The target is the hydrogenase assembly protein HypC.

Target sequence: MCLAIPGVVESVSGDRAVIDITGIRREVSIALVDQVNVGDYLLVHAGCAIAIIDKQEAMETLELLNQLAGNIHA

Starting minibinder: SIEEFRRDLEEELRMLRNIVSGFLERGLRDKALEFARKNIDTYSILAEKLEGVSEEMRELVIEYRGRFEEVLREIEASQ

Predicted starting complex, target first:
Amino acid sequence: MCLAIPGVVESVSGDRAVIDITGIRREVSIALVDQVNVGDYLLVHAGCAIAIIDKQEAMETLELLNQLAGNIHA
Amino acid sequence: SIEEFRRDLEEELRMLRNIVSGFLERGLRDKALEFARKNIDTYSILAEKLEGVSEEMRELVIEYRGRFEEVLREIEASQ
């Protein structure tokens, strides 16, 4: 299980993308990752996308964070 | 900017520590270890991606990885 904050890509513009993290939209840099498409799940660290990850891994990470019931999101 | 990036790293490290503490308070040491090890990996991935892009940012990521590695070692020593 990996935790940088995963999110699903809603739109892409240049080297930026808007991702949805549990209902919260955030703009992140995708300058470090190639071929990002709408619908991809991105692993984000310090405002930078670092990998495209599979949906199952993303959902497992998000579920775990929800179980802790803390203010984990930024 | 580098100042903004440092601020993001500091905030993220604080959140990671809080999550580790949450696992430990609930008696979930194995999950705390798995979580910490995976996040050392993500720091390493980011540092690798920054190679040849920004040495300043890369060095900051390595610094913060080192600070979180201390957290991992503390979990490992607690058993």
């Amino acid at each position: 299980m990996c935790l940088a904050i995963p999110g699903v890509v809603e739109s892409v513009s240049g080297d930026r993308a808007v991702i949805d993290i549990t209902g919260i939209r955030r703009e992140v840099s995708i300058a470090l990752v190639d071929q990002v498409n709408v619908g991809d799940y991105l692993l984000v660290h310090a405002g930078c996308a670092i990998a495209i990850i599979d949906k199952q891994e993303a959902m497992e990470t998000l579920e775990l964070l929800n179980q802790l019931a803390g203010n984990i999101h930024a | 900017s580098i100042e903004e990036f440092r601020r993001d790293l500091e905030e993220e490290l604080r959140m990671l520590r809080n999550i580790v503490s949450g696992f430990l308070e609930r008696g979930l040491r194995d999950k705390a270890l798995e979580f910490a090890r995976k996040n050392i990996d993500t720091y390493s991935i980011l540092a690798e991606k920054l190679e040849g892009v920004s040495e300043e940012m890369r060095e900051l990521v390595i610094e913060y990885r080192g600070r979180f590695e201390e957290v991992l070692r503390e979990i490992e020593a607690s058993q």

All structures and binding effects described here are computed, not measured.

The first mutant carries N39M and I45F, both on the binder's second helix. The starting design has no reliable placement on HypC, so we cannot say what the old residues touch. This variant is predicted to bind less avidly than the start. It finds no definite position either, leaving no contacts to explain the loss.

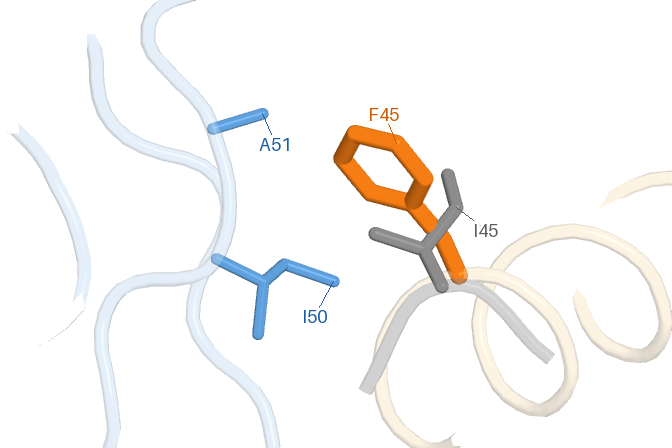
Binder mutation I45F near target I50 and A51, with the old side chain gray, the new one orange and target residues blue. The close-ups each come from a single predicted structure, whose polar contacts are dashed; the text counts only contacts that most of the models share.

Again from the start, M15S on the first helix joins K38Y, T42F and Y43L on the second. Predicted binding worsens. The second helix becomes greasier, but the binder still does not settle, and the cause is unclear.

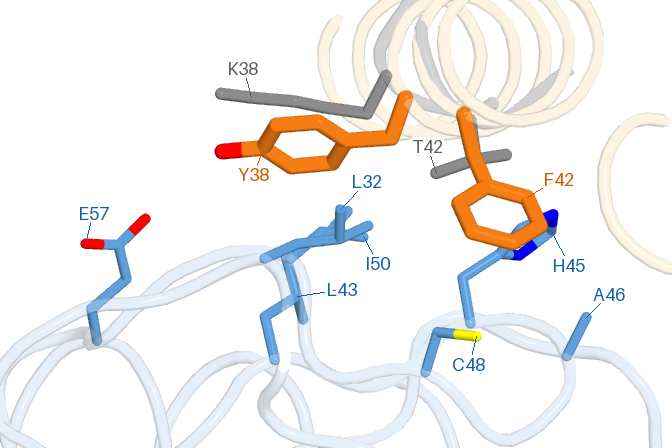
T42F and K38Y with target L32, L43, H45 and I50, the old binder superimposed on the new pose.

Next, L9S puts a small polar residue on the first helix and F35M replaces a ring on the second. If these were made, binding would be expected to stay about the same. Placement remains uncertain, and the starting design stays.

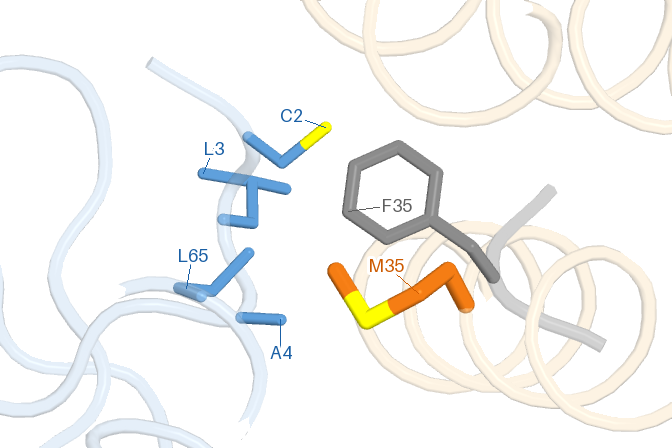
F35M beside target C2, L3, A4 and L65.

D41R and T42D reverse one charge on the second helix and add an acid next door. This variant is predicted to bind far more avidly than the start, and becomes the best design so far. The binder now has a defined position, with D42 lying against target L43, H45 and I50 and hydrogen bonding to H45. Its R41 makes no lasting contact. A carboxylate paired with the histidine could plausibly fix the helix's register, though the two mutations are not tested separately.

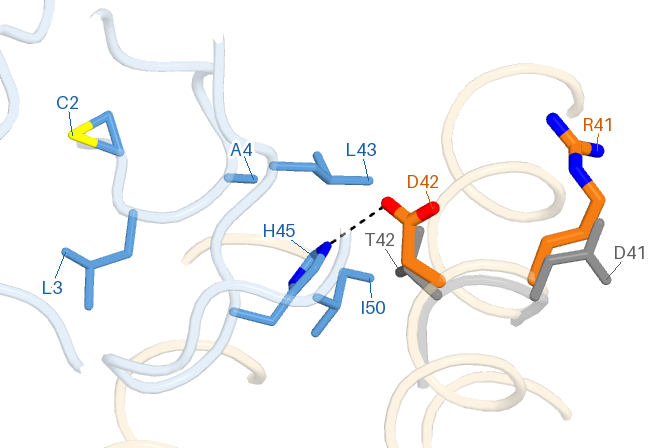
T42D and D41R with target L3, L43, H45 and I50.

On that background come E25M, at a position with no stable contact, and Y43E, which removes a ring resting on target H45. Modelled binding worsens sharply. Binder E43 only grazes H45 and M25 stays unengaged, while binder D42 loses target L43 and binder E12 picks up target C2. I suspect the histidine needs cover from a ring more than another nearby acid.

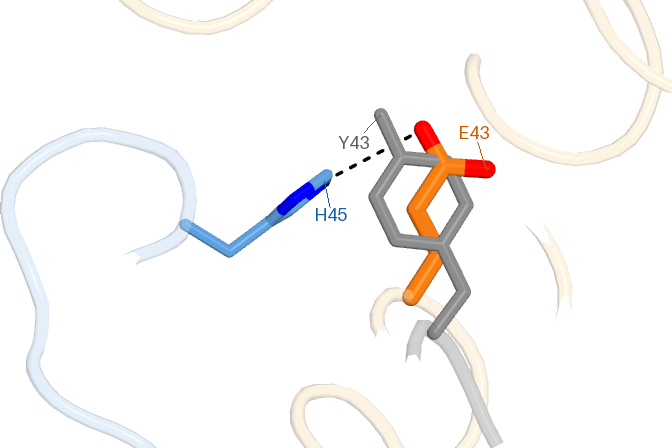
Y43E next to target H45.

D8A trims a residue touching target A46, and L46F enlarges one touching target I50. With both made, predicted binding is much improved, so they are carried forward. Binder A8 keeps its contact, while binder F46 spreads across target L32, H45, C48 and I50. Binder E12 and F35 gain target L3, although binder D42 and K49 let go of target I50. The ring seems to cover a patch that leucine only partly reaches, and alanine may help by suiting both the helix and its nonpolar neighbor.

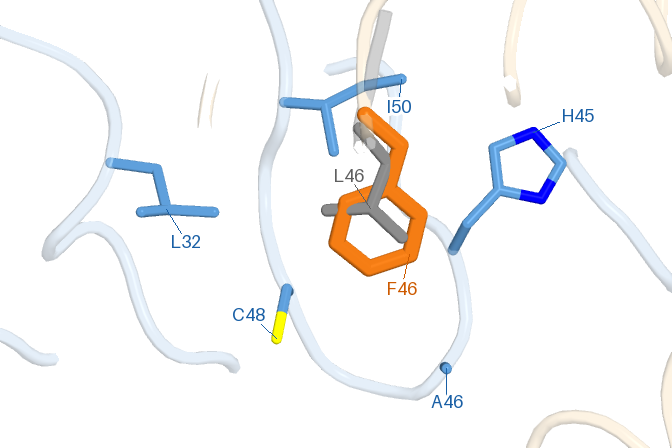
L46F among target L32, H45, A46, C48 and I50.

The next mutant combines L9A, M15R, F23I and L28S. Binder M15 lies on target M1, C2 and L3, and binder F23 on target L64 and L68; binder L9 and L28 merely brush target A46 and Q67. The variant is expected to bind far less avidly than the best design so far. Binder R15 and S28 hold nothing, and I23 keeps only target L68. Binder I19, R26 and K31 also lose packing along that target helix, which suggests that this whole end of the interface loosens.

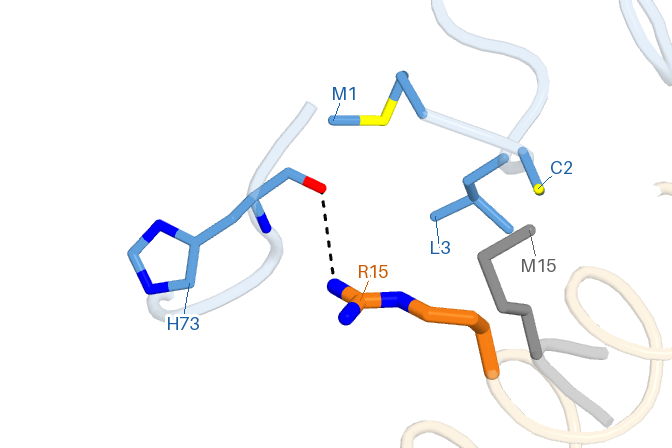
M15R with target M1, C2, L3 and H73.

E12L, M15W, E34M and F46L come together. Binder E12 hydrogen bonds to target H45 and the backbone of A46; binder M15 covers the target's N-terminus, E34 touches target L64, and F46 spans the patch around target C48. Predicted binding worsens greatly. No dependable placement survives. Losing the glutamate's hydrogen bonds along with the ring is a reasonable explanation, but the blame cannot be divided.

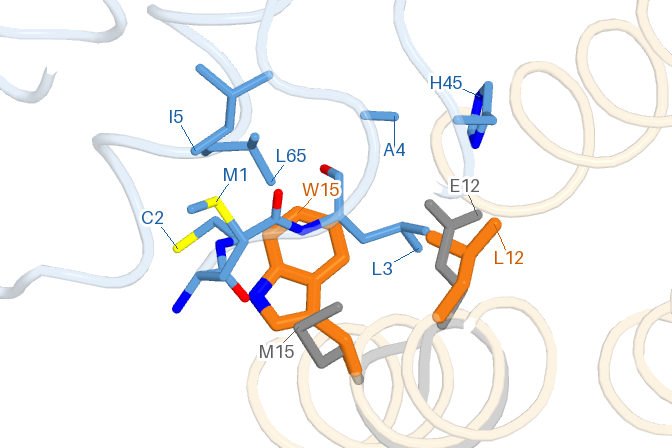
M15W and E12L near target M1, C2, L3 and H45, with the variant superimposed on the earlier pose.

F23K and F46I replace two rings, the first on target L64 and L68, the second on target L32, H45, C48 and I50. If they were made, predicted binding would be badly compromised. Binder K23 only skims target N71, and binder I46 no longer reaches target L32 or C48. A new backbone hydrogen bond from binder I19 to target N71 apparently cannot repay the hydrophobic contact lost at both ends.

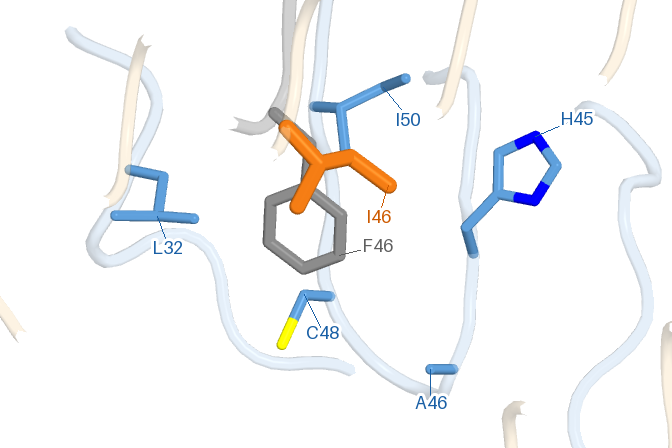
F46I among target L32, H45, A46, C48 and I50.

Now take L9I, M15L, R26M and D42N. The old residues respectively graze target A46, cover the target's N-terminus, hydrogen bond to the backbone of target L68, and hydrogen bond to target H45. This variant is expected to bind much less avidly. Binder N42 still bonds to H45 and I9 settles on A46, but M26 offers only packing and L15 keeps only target L3. Binder E12 and F35 both lose that leucine. The missing arginine bond or the neutralized charge at 42 may be responsible.

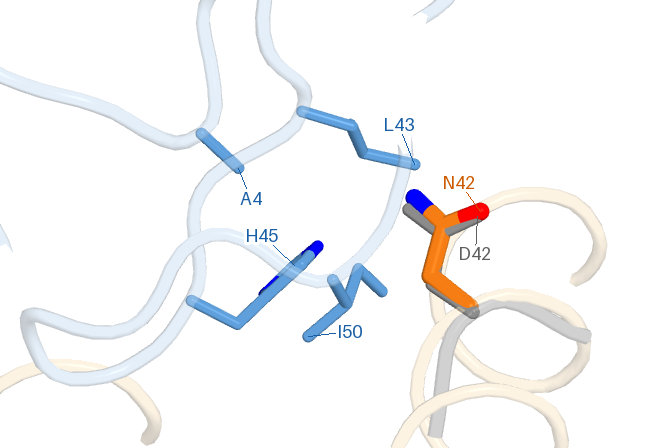
D42N with target A4, L43, H45 and I50.

K49M and V53F alter two residues leaning on target L32, one from the second helix and one from the following loop. Computed binding falls steeply. The binder can no longer be placed with confidence, so contacts offer no explanation; perhaps the ring is too bulky here, or the lysine's charge matters.

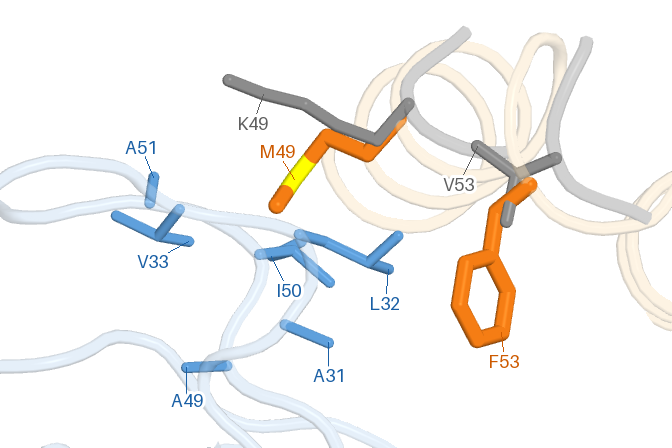
V53F and K49M near target A31, L32, V33 and I50, with the variant overlaid on the earlier pose.

Y43Q and F46H put more polar side chains in place of two aromatics that touch target H45. Were they made, binding would be expected to suffer greatly. Both new residues still touch H45, and binder H46 even hydrogen bonds to it, but no longer reaches target L32. Meanwhile binder E12 and D42 lose their own bonds to H45. The new bond seems a poor trade for the arrangement it replaces.

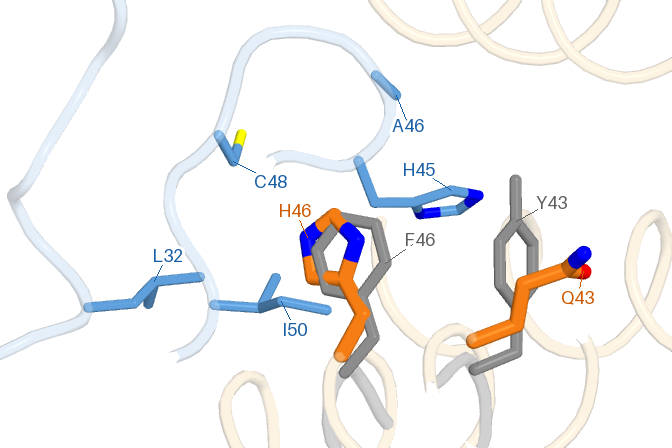
F46H and Y43Q with target L32, H45, C48 and I50.

L9F, E12H, I19V and F35E follow. Binder L9 sits at the edge of target A46, and E12 bonds to target H45 and A46. Binder I19 meets target L65 and L68, while F35 nestles among target L3, L64 and L65. The variant is predicted to bind far less avidly than the best design so far. Its position becomes uncertain. Burying a charge among leucines and removing the acid at 12 could each be costly.

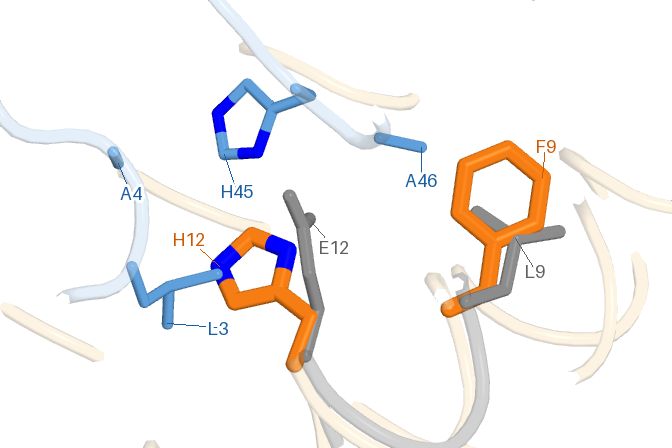
E12H and L9F near target L3, A4, H45 and A46, with the variant superimposed on the earlier pose.

Another mutant brings M15G, G22A, N39M and E51K. Binder M15 covers target M1 through L3, G22 hardly reaches target L68, N39 touches target L3, and E51 sits unengaged in a loop. Predicted binding improves, and all four are kept. Binder A22 now rests on target L68, and M39 bridges target L3 and H45. Binder G15 and L16 retain little contact with L3, and K51 stays free. The added packing, perhaps with alanine's preference for helices, seems to outweigh the loss of the methionine at 15. N39M also appears in the first, poorly placed mutant, so its value may depend on context.

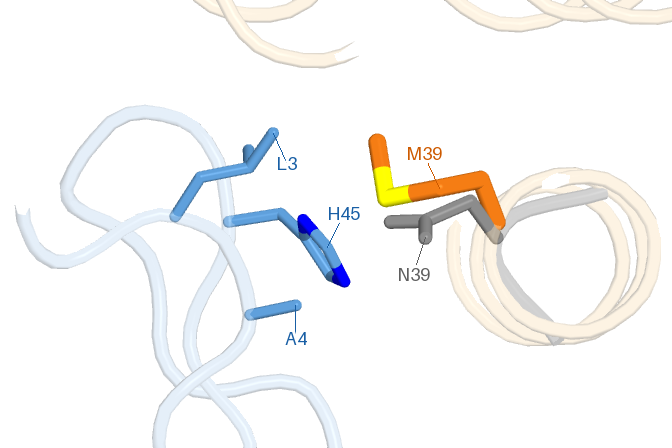
N39M beside target L3, A4 and H45.

From this design, E12W replaces the acid bonded to target H45 and A46, and K31Q a lysine lying on target L64. If these were made, modelled binding would be severely compromised. Binder W12 touches target L3, A4, V44, H45 and A46, and binder Q31 adds a hydrogen bond to target Q67. But the glutamate's bonds are gone, and binder F35 and M39 come off target L3. A broader footprint appears to be no substitute for well-matched polar contacts.

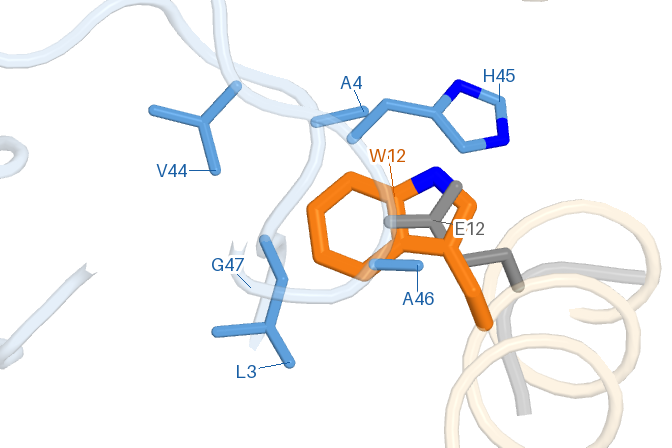
E12W among target L3, A4, V44, H45 and A46.

F23L and E34D shorten two side chains that touch target L64, with F23 also covering target L68. This variant is predicted to bind less avidly than the best design so far. Binder L23 holds only L68, D34 has no stable partner, and F35 also loses L64; binder R26 gives up its backbone bond. Conservative as they look, these replacements probably lack the reach to hold the target helix.

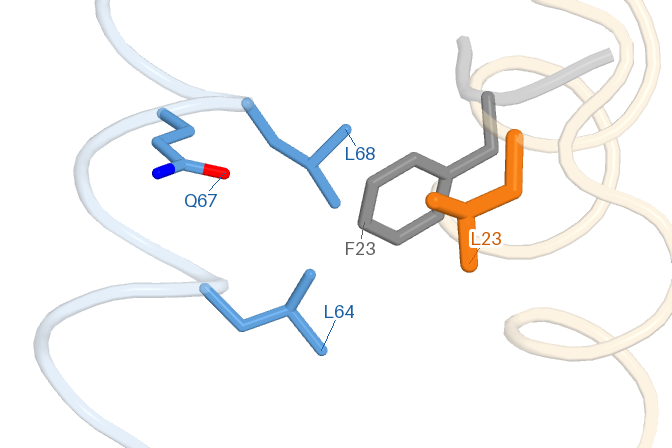
F23L next to target L64, Q67 and L68.

L16W and E34F introduce aromatics where the binder grazes target L3 and touches target L64. Modelled binding worsens greatly. Binder W16 lies on target L3 and A4, and F34 keeps L64, but binder F35 loses A4, E12 loses packing against target A46, and R26 loses its bond to target L68. The extra bulk may push established contacts out of register.

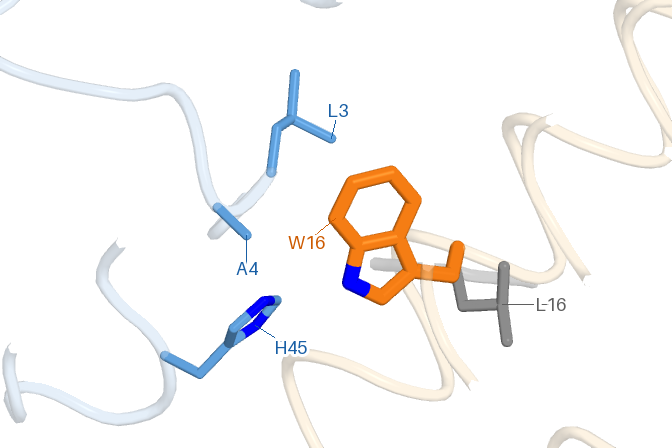
L16W with target L3, A4 and H45.

The best design overall carries D8A, M15G, G22A, N39M, D41R, T42D, L46F and E51K. It has a confidently modelled interface and is predicted to bind far better than the start.

Final sequence: SIEEFRRALEEELRGLRNIVSAFLERGLRDKALEFARKMIRDYSIFAEKLKGVSEEMRELVIEYRGRFEEVLREIEASQ

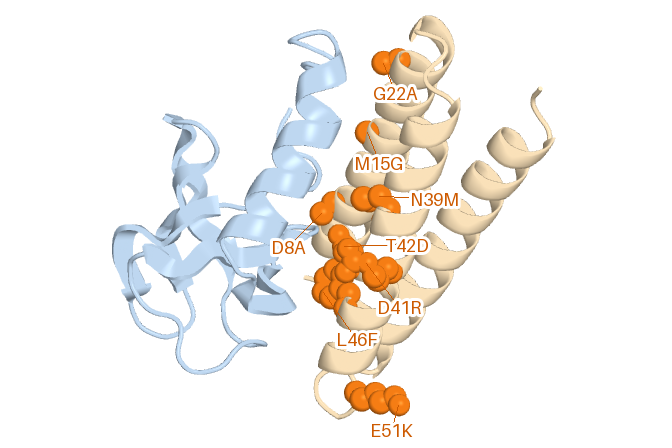
The final complex, with the target pale blue, the binder pale orange and side chains that differ from the start as orange spheres.

The predictions favor a binder that surrounds target H45 with acids and nonpolar cover. Binder E12 and D42 supply the hydrogen bonds, with E12 also reaching the backbone of target A46, while binder M39, Y43 and F46 enclose the histidine. Phenylalanine looks best at binder position 46, where it extends over target L32, C48 and I50.

At the other end, target L3, L64, L65 and L68 favor hydrophobic partners: binder I19, a small A22, and rings at 23 and 35, with R26 bonding to the target backbone. Binder positions 8 and 15 can be small. Since the mutations come in groups, these assignments remain inferences. The predictions argue against replacing either acid at the histidine, making the interface rings smaller or more polar, and adding bulky aromatics at binder positions 12, 16 or 53 merely to cover more surface.